# Mutating a minibinder against the LexA repressor

The target is the LexA repressor from Planctomycetia.

Target sequence: MKPTKPGRGRPRQTEITEGQSRALDELSAAIDRNGIAPTMTELGEQLGITAASAHQLILQLERKGYVRRQPRKARSLRVIRRPSQSIGSMKSVPLIGVVKAGPAMLAEENRLGEVMVASGLVGRGQCFALEISGDSMKDADMRNGDVVIVRRQLIAENGEIIVAMIDDEATVKRLETDDGVVRLMPENRKYKPIEVQPDSDFRVLGKVIGVSRKSES

Starting minibinder sequence: HKRVILMQIEIEFDGELYVFFFTKDGNKPRLVYSPSNLSPDDPDYKELYEKALERFEEEIEKLEEEE

Backbone model:
């Protein structure tokens, strides 16, 4: 096995032809229905093509790493990969119960579950998720019960929405920092800005980078 | 848009945690908040402030190098 195989020297491609995709789907369905892999004749009948054509589609799927078979064993085809963006492009972010400073926030006992988030959004940093309570950020489209995704970081820019603590009380607000004054701004005119006092115990816990809302249906 | 930052610097000293907040005013650091548990008259204030400032400058250099 000497030569470089398809997919080496370049990132592995997830693209397969429409015909190859149909064959992969039918192979999966047949295994689910029957508990055993179909023959090429059976697969061809389901796809409306010849057994030889089905064999070619399976050869391409095998070369691209989507199926595997045991040599010289009938009905040994298995699906080992699917063309999917969701699993390969998602990262799990812990949903926390109690907002707190320091590493205890991400401890196992403080985790309520996980939220799946696009990998490009999360990047390399540590993130956590928390459920919004109340409506002070309504005009930024953050509603009671929404889940916000927060990147843990100690830096914040003017105008970013952050999770902060003031005297052990957590809040989600837009940061306004101007000439030595820090204000935590609601996005709802029913609420007043919070001006951080010099004698307050103030912490920035992270930047809100996304909002996840459960489907109502 | 103009980038105005707030950076939290944490210094642990003698079993206590001291939190400073800095911003960058042009090319110069500017202290925004001193720790709520540290008086400016405390004999350790100058040392802790200087440690926090040095760390802020290091973190800012890292941030600017990544741009």
């Amino acid at each position: 096995m000497k030569p470089t195989k398809p997919g080496r020297g370049r990132p592995r491609q997830t693209e397969i032809t429409e015909g190859q995709s149909r064959a992969l789907d039918e192979l999966s369905a047949a295994i689910d229905r029957n508990g055993i892999a179909p023959t090429m004749t059976e697969l061809g009948e389901q796809l409306g093509i010849t057994a030889a054509s089905a064999h070619q589609l399976i050869l391409q799927l095998e070369r691209k790493g989507y199926v595997r078979r045991q040599p010289r064993k009938a009905r040994s085809l298995r699906v080992i990969r699917r063309p999917s963006q969701s699993i390969g492009s998602m990262k799990s972010v812990p949903l926390i119960g109690v907002v707190k400073a320091g590493p205890a926030m991400l401890a196992e006992e403080n985790r309520l579950g996980e939220v799946m988030v696009a990998s490009g959004l999360v990047g390399r940093g540590q993130c956590f998720a928390l459920e919004i309570s109340g409506d002070s950020m309504k005009d930024a489209d953050m509603r009671n019960g929404d889940v916000v995704i927060v990147r843990r970081q100690l830096i914040a820019e003017n105008g970013e929405i952050i999770v902060a603590m003031i005297d052990d009380e957590a809040t989600v607000k837009r940061l306004e920092t101007d000439d030595g004054v820090v204000r935590l701004m609601p996005e709802n005119r029913k609420y007043k800005p919070i001006e951080v006092q010099p004698d307050s115990d103030f912490r920035v816990l992270g930047k809100v980078i996304g909002v996840s809302r459960k489907s109502e249906s | 848009h103009k980038r105005v930052i707030l950076m939290q610097i944490e210094i642990e000293f003698d079993g206590e945690l001291y939190v400073f907040f800095f911003t960058k005013d042009g090319n110069k650091p500017r202290l925004v908040y001193s720790p709520s548990n540290l008086s400016p008259d405390d004999p350790d204030y100058k040392e802790l402030y200087e440690k926090a400032l040095e760390r802020f400058e290091e973190e800012i250099e890292k941030l600017e190098e990544e741009e």

All structures and binding effects here are computed predictions, and none was measured in an experiment.

## Step 1: R3P, M7F and E10D

What happens when the starting binder takes R3P, M7F and E10D together? Predicted affinity falls sharply, and no reliable complex emerges. In the original, the binder's Arg3 forms a salt bridge with target Glu157, Met7 rests against target Ile155, and Glu10 grazes target Leu154. Proline cannot supply that charge pairing, but any of the three mutations could be responsible. The starting sequence remains the working design.

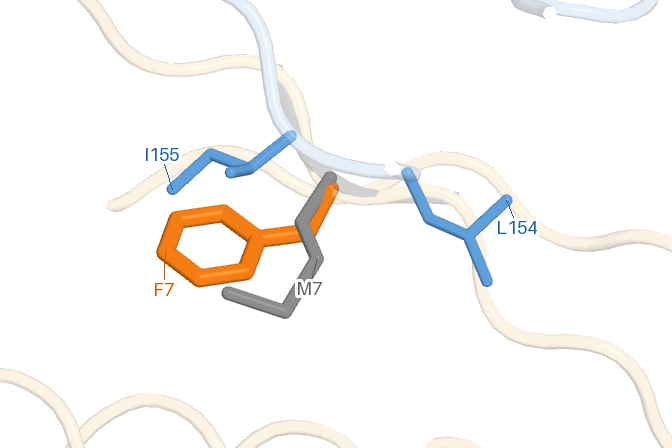
M7F overlaid on the earlier pose near Leu154 and Ile155, with the old side chain gray, the new one orange and target residues blue. Throughout, dashed lines are the polar contacts of just the one model drawn; some don't hold up in repeat predictions, and the text doesn't count them.

## Step 2: L63M

How does methionine compare with leucine at position 63, in the binder's helix? Predicted affinity is essentially unchanged. Both residues lie against target Ile155, so one greasy side chain seems to stand in for the other. Leu63 stays.

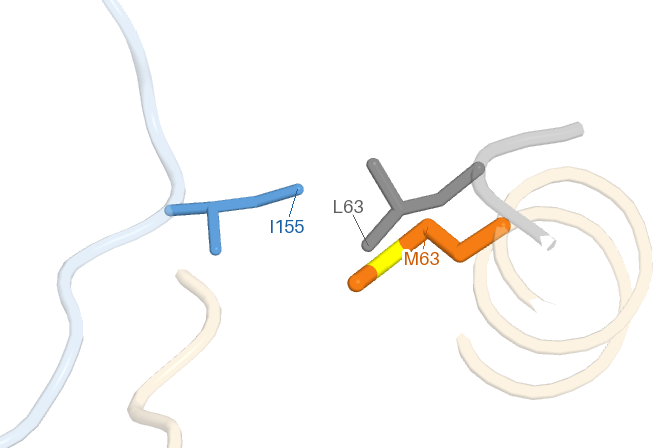
L63M beside target Ile155.

## Step 3: L63Y

What about tyrosine at the same position? Predicted affinity rises. Tyr63 keeps leucine's contact with target Ile155 and also reaches target Glu157, packing against it and forming a hydrogen bond. The binder's Ile5 now meets Glu157 too. A nonpolar ring with a polar tip seems well matched to this pair of target residues. L63Y joins the working design.

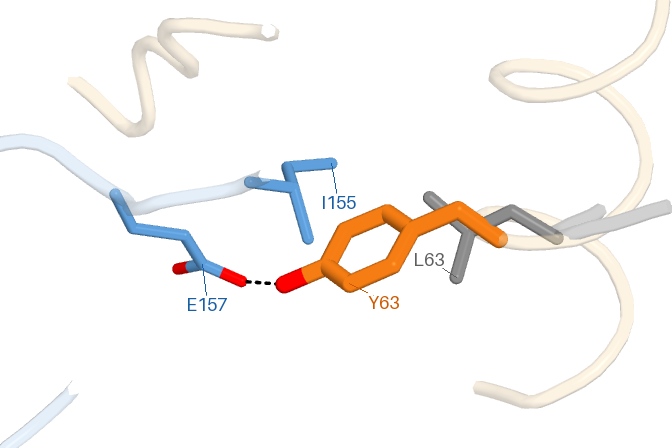
L63Y with target Ile155 and Glu157.

## Step 4: R30K

Does it matter whether arginine or lysine sits at position 30, in the binder's third strand? Predicted affinity holds about level. Arg30 leans on target Asp179 and hydrogen-bonds to its backbone, whereas lysine only brushes Asp179 and Gly180. That hydrogen bond apparently adds little. The working design keeps Arg30.

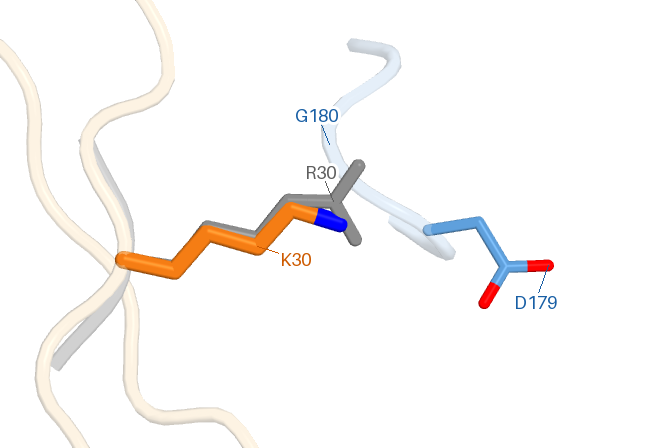
R30K near target Asp179 and Gly180.

## Step 5: Y33D

What does Y33D do, further along that strand? Predicted affinity falls. Tyr33 covers target Val182, Val196, Pro198 and Phe202 and hydrogen-bonds to the Val196 backbone. Aspartate retains only Pro198, and is probably too short and polar to cover this hydrophobic patch. New contacts from the binder's Phe21 and Arg30 do not make up the loss, so Tyr33 is retained.

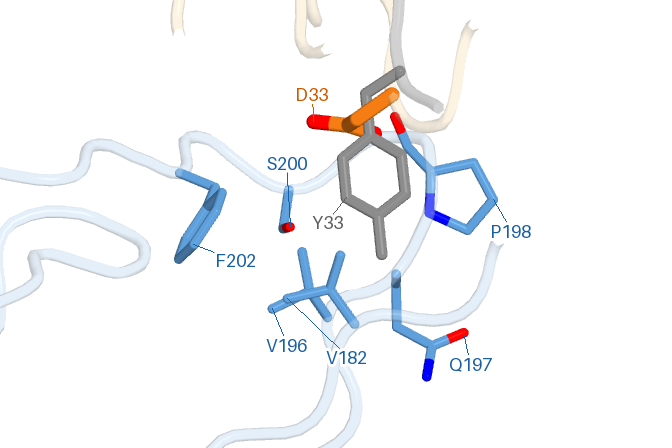
Y33D among target Val182, Val196, Pro198 and Phe202.

## Step 6: Q8Y

How does the binder's first strand respond to Q8Y? The fall in predicted affinity is large, with no dependable binding pose. Gln8 pairs backbone to backbone with target Leu154, packs against Leu154 and Arg203, and hydrogen-bonds to the backbone of target Val204. A bulky ring likely cannot reproduce the fit and bonding of the slender amide. The mutation is discarded.

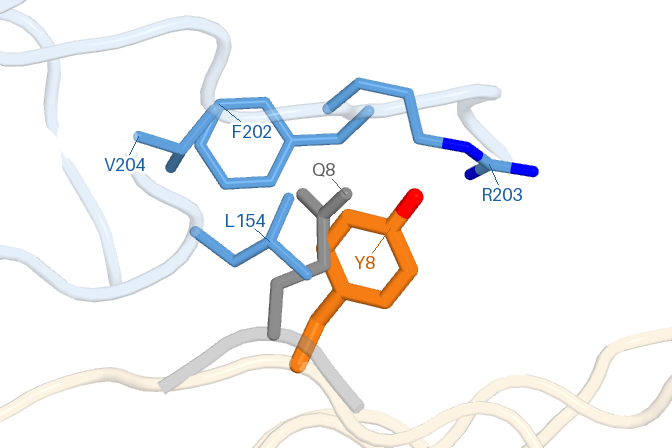
Q8Y with target Leu154, Arg203 and Val204.

## Step 7: L6F, E10K and F21L

What follows from combining L6F, E10K and F21L? Predicted affinity falls steeply, and the binder cannot be placed with confidence. Its Leu6 normally shares a backbone hydrogen bond with target Ala156 and nestles against Leu175, Val182 and Phe202. Binder Glu10 meets target Leu154, and Phe21 meets target Phe202. A ring at position 6 may crowd the site, though the charge reversal or the smaller residue 21 could also matter. None is kept.

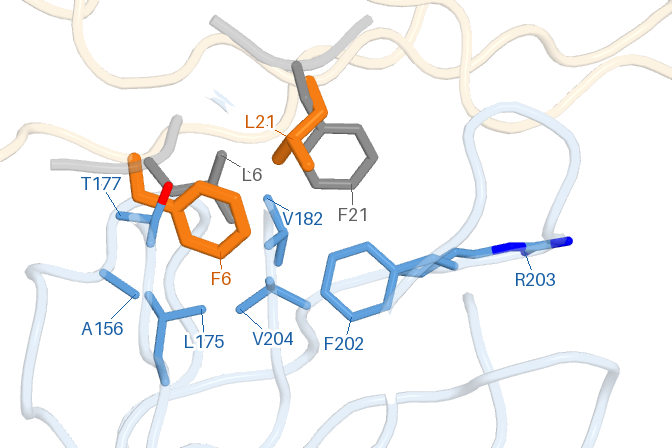
L6F and F21L near target Ala156, Leu175, Val182 and Phe202.

## Step 8: K2Q, I5N and F21L

How does F21L fare alongside K2Q and I5N? A large fall in predicted affinity results, again without a trustworthy pose. The binder's Lys2 has no lasting target contact here, but Ile5 lies on target Ile155 and Glu157, and Phe21 on Phe202. Polar asparagine could spoil the packing with Ile155, although F21L, shared with step 7, is also a suspect. The working design is unchanged.

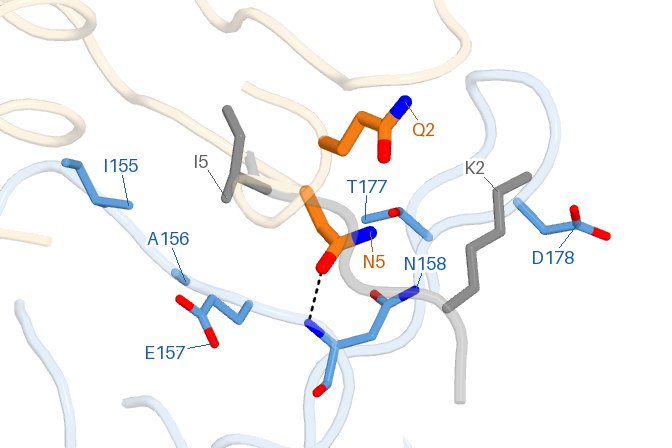
I5N and K2Q near target Ile155, Glu157 and Asn158.

## Step 9: V32A

What is the effect of trimming Val32, in the third strand, to alanine? Predicted affinity rises. Both residues sit against target Gly180. Elsewhere, binder Lys2 gains a backbone hydrogen bond to target Asn158 and Tyr33 reaches target Gln197, while Leu6 loses target Phe202. The smaller side chain may let the binder settle differently, but the contacts give no clear cause. V32A is carried forward.

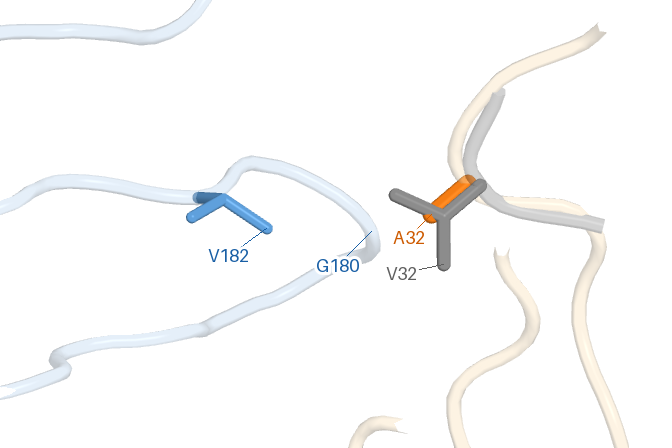
V32A beside target Gly180 and Val182.

## Step 10: R3S, Y33W and E67Q

What do R3S, Y33W and E67Q do as a set? Predicted affinity falls a long way. Serine still touches target Glu157 but lacks Arg3's salt bridge. Tryptophan covers target Val182, Val196, Pro198 and Phe202, yet loses tyrosine's hydrogen bonds to the Val182 and Val196 backbones. Binder Lys2 also loses its bond to target Asn158. These losses plausibly outweigh any benefit of removing Glu67's negative charge near Glu157. The set is dropped.

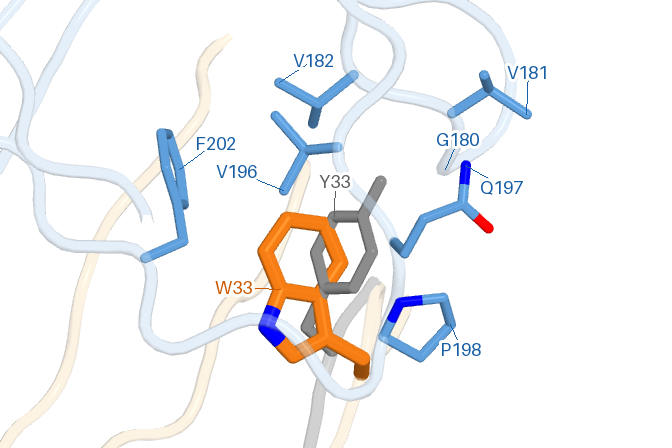
Y33W among target Val182, Val196, Pro198 and Phe202.

## Step 11: H1N, L6I and M7W

How does the binder take H1N, L6I and M7W? Predicted affinity falls heavily, leaving no credible pose. In the working design, His1 touches target Asn158 and Gly159, Leu6 contacts Leu175 and Val182, and Met7 contacts Ile155. Isoleucine branches closer to the backbone and tryptophan is much bulkier, so either might disturb the strand pairing. Their effects cannot be separated, and all three mutations are left behind.

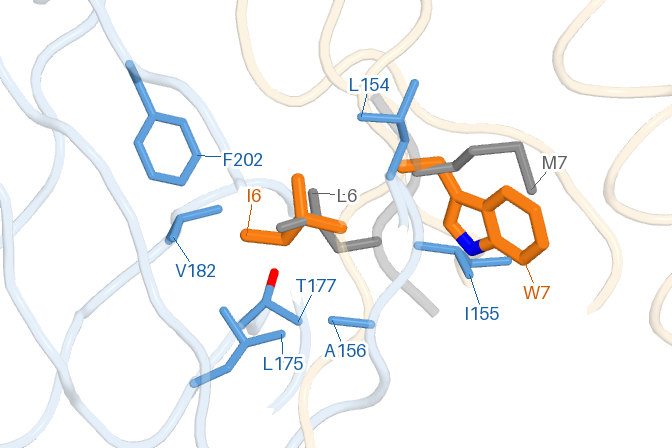
L6I and M7W overlaid on the earlier pose near target Ile155, Leu175 and Val182.

## Step 12: Y63F

What changes when the binder's Tyr63 becomes phenylalanine? Predicted affinity falls. The ring still lies on target Ile155, but both the packing and the hydrogen bond with Glu157 disappear. Binder Lys2 and Glu10 also lose their links to target Asn158 and Leu154. Since only a hydroxyl is removed, that group likely accounts for much of the gain in step 3. Tyr63 stays.

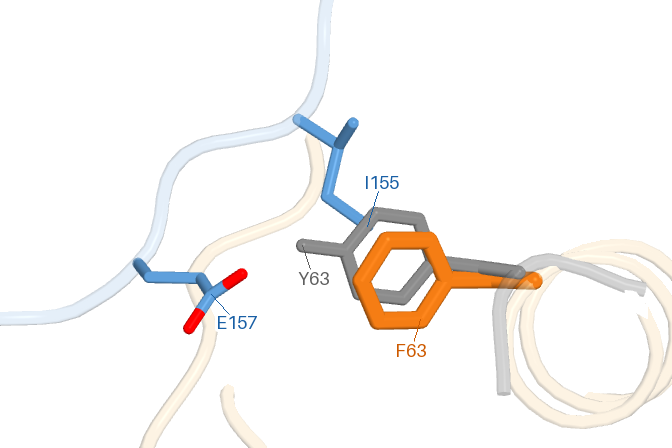
Y63F with target Ile155 and Glu157.

## Step 13: V4L, L6M and F21M

What comes of three hydrophobic swaps, V4L, L6M and F21M? Predicted affinity falls markedly, and the pose becomes uncertain. The binder's Val4 pairs with the backbone of target Asn158 and touches Thr177, Leu6 sits on Leu175 and Val182, and Phe21 on Phe202. Shape may matter as much as hydrophobicity across these sites, though no single mutation can be blamed. None is adopted.

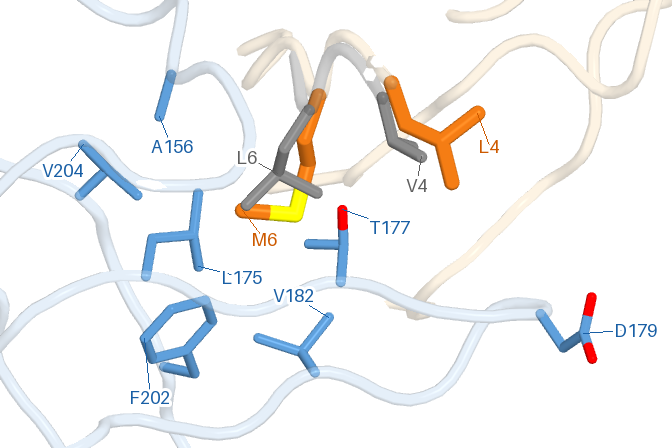
L6M and V4L near target Leu175, Thr177 and Val182.

## Step 14: K2S, Q8L and Y33F

Where do K2S, Q8L and Y33F lead? There is a large fall in predicted affinity, with no convincing complex. Each removes a polar group: the Lys2 charge that now pairs with target Asp178, the Gln8 amide by the target's Val204 backbone, and the Tyr33 hydroxyl by its Val182 and Val196 backbones. Any or all of these losses may contribute. The working design stands.

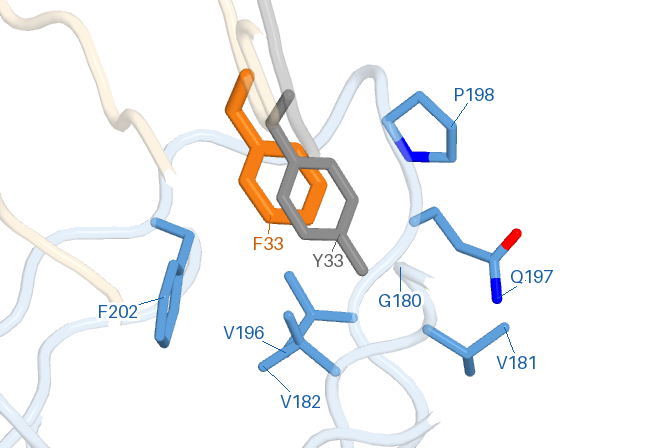
Y33F near target Val182, Val196, Gln197 and Pro198.

## Step 15: L6E, F21Y and Y33E

How do L6E, F21Y and Y33E perform together? Predicted affinity falls drastically, and no pose is reliable. Glutamates replace the binder residues that cover target Leu175, Val182 and Val196, while tyrosine adds a hydroxyl to the ring touching target Phe202. Burying negative charge against nonpolar surface is probably costly, consistent with step 5. These mutations are set aside.

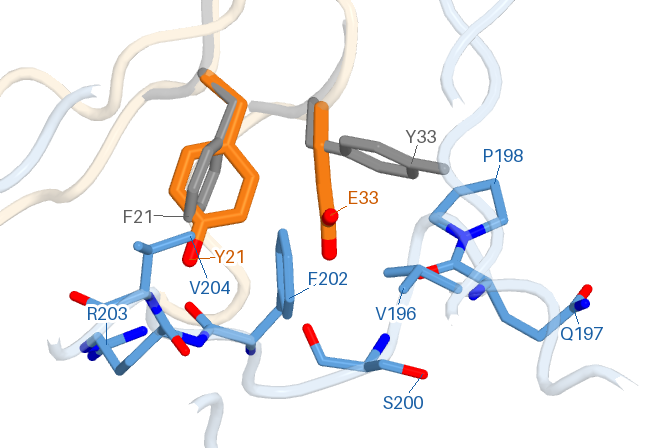
Y33E and F21Y overlaid on the earlier pose near target Val196, Pro198 and Phe202.

## Step 16: F21I, R30Q and Y33K

What is the result of F21I, R30Q and Y33K? Predicted affinity rises. Ile21 preserves the contact with target Phe202. Gln30 stays against target Asp179, trading arginine's salt bridge and hydrogen bond there for a bond to the Gly180 backbone. Lys33 stretches along target Val196, Pro198, Ser200 and Phe202, hydrogen-bonding to the backbones of Pro198 and Ser200.

Like tyrosine, lysine offers a nonpolar body tipped with a donor, which may suit this patch. Binder Glu10 also gains a salt bridge with target Arg203, and Thr23 meets target Thr177. The credit belongs to the group, and all three enter the working design.

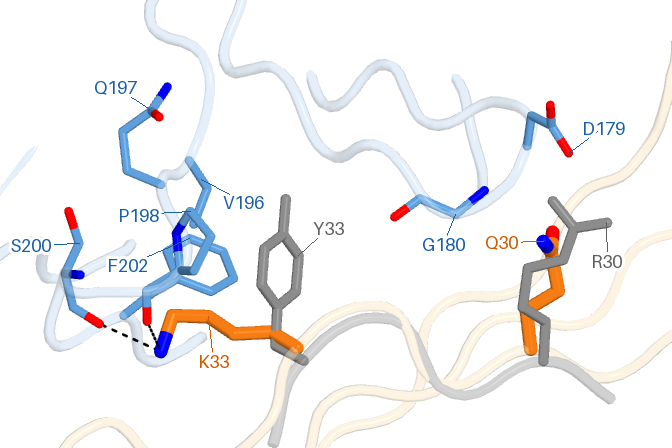
Y33K and R30Q with target Asp179, Gly180, Pro198 and Ser200.

## Step 17: V4I, V19I and E67Q

What happens with V4I, V19I and E67Q? Together they make predicted affinity rise. Ile4 keeps valine's backbone bond to target Asn158 and its contact with Thr177. In the second strand, Ile19 packs against target Arg203, which valine only skims. Gln67 removes a negative charge near target Glu157. Closer packing and reduced repulsion may both help, even though the new Glu10 and Thr23 contacts from step 16 vanish. All three are kept.

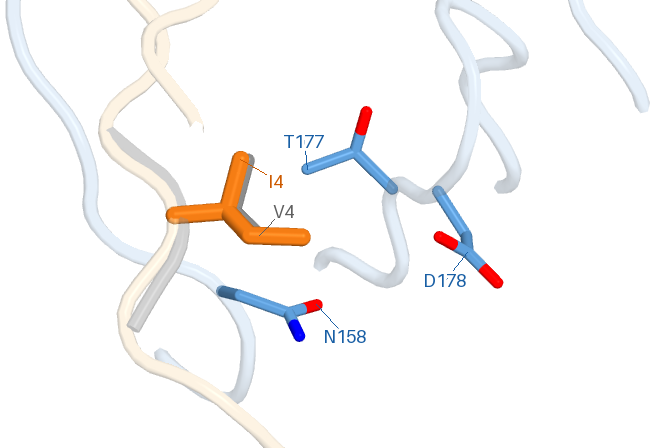
V4I beside target Asn158, Thr177 and Asp178.

## The resulting design

Step 17 gives the best design overall, with a confidently modelled interface and much higher predicted affinity than the start. It carries V4I, V19I, F21I, R30Q, V32A, Y33K, L63Y and E67Q.

Final sequence: HKRIILMQIEIEFDGELYIFIFTKDGNKPQLAKSPSNLSPDDPDYKELYEKALERFEEEIEKYEEEQ

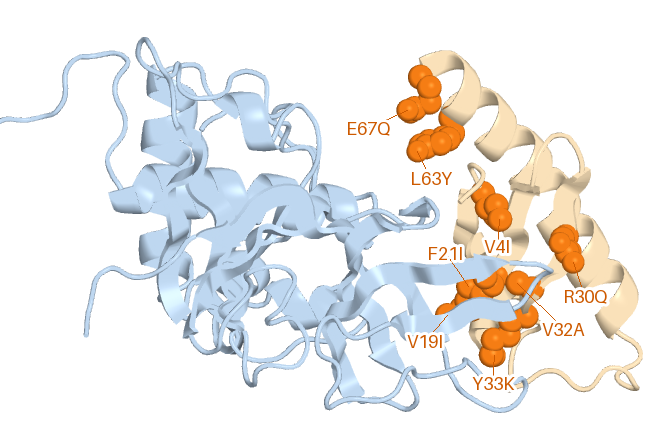
The whole final complex, with the target pale blue, the binder pale orange and the side chains that differ from the start as orange spheres.

## What this target wants from a binder

The predictions favor backbone pairing of binder residues 4, 6 and 8 with target Asn158, Ala156 and Leu154. Along this stretch they favor valine or isoleucine at 4, hydrophobic residues at 5 and 7, leucine at 6 and glutamine at 8. Of these positions, only 8 is tested alone.

Around target Glu157, they favor the hydrogen-bonding Tyr63, a positive Arg3 and perhaps a neutral residue 67. The best design also places isoleucines at 19 and 21 against target Arg203 and Phe202, a small alanine at 32 against Gly180, and a long side chain ending in a donor at 33. Position 30 appears tolerant of different polar residues.

The predictions argue against a bulky ring at 8, an acidic residue at 33 and removing the hydroxyl at 63. Replacing Leu6 also looks risky, although that evidence comes only from combined mutations.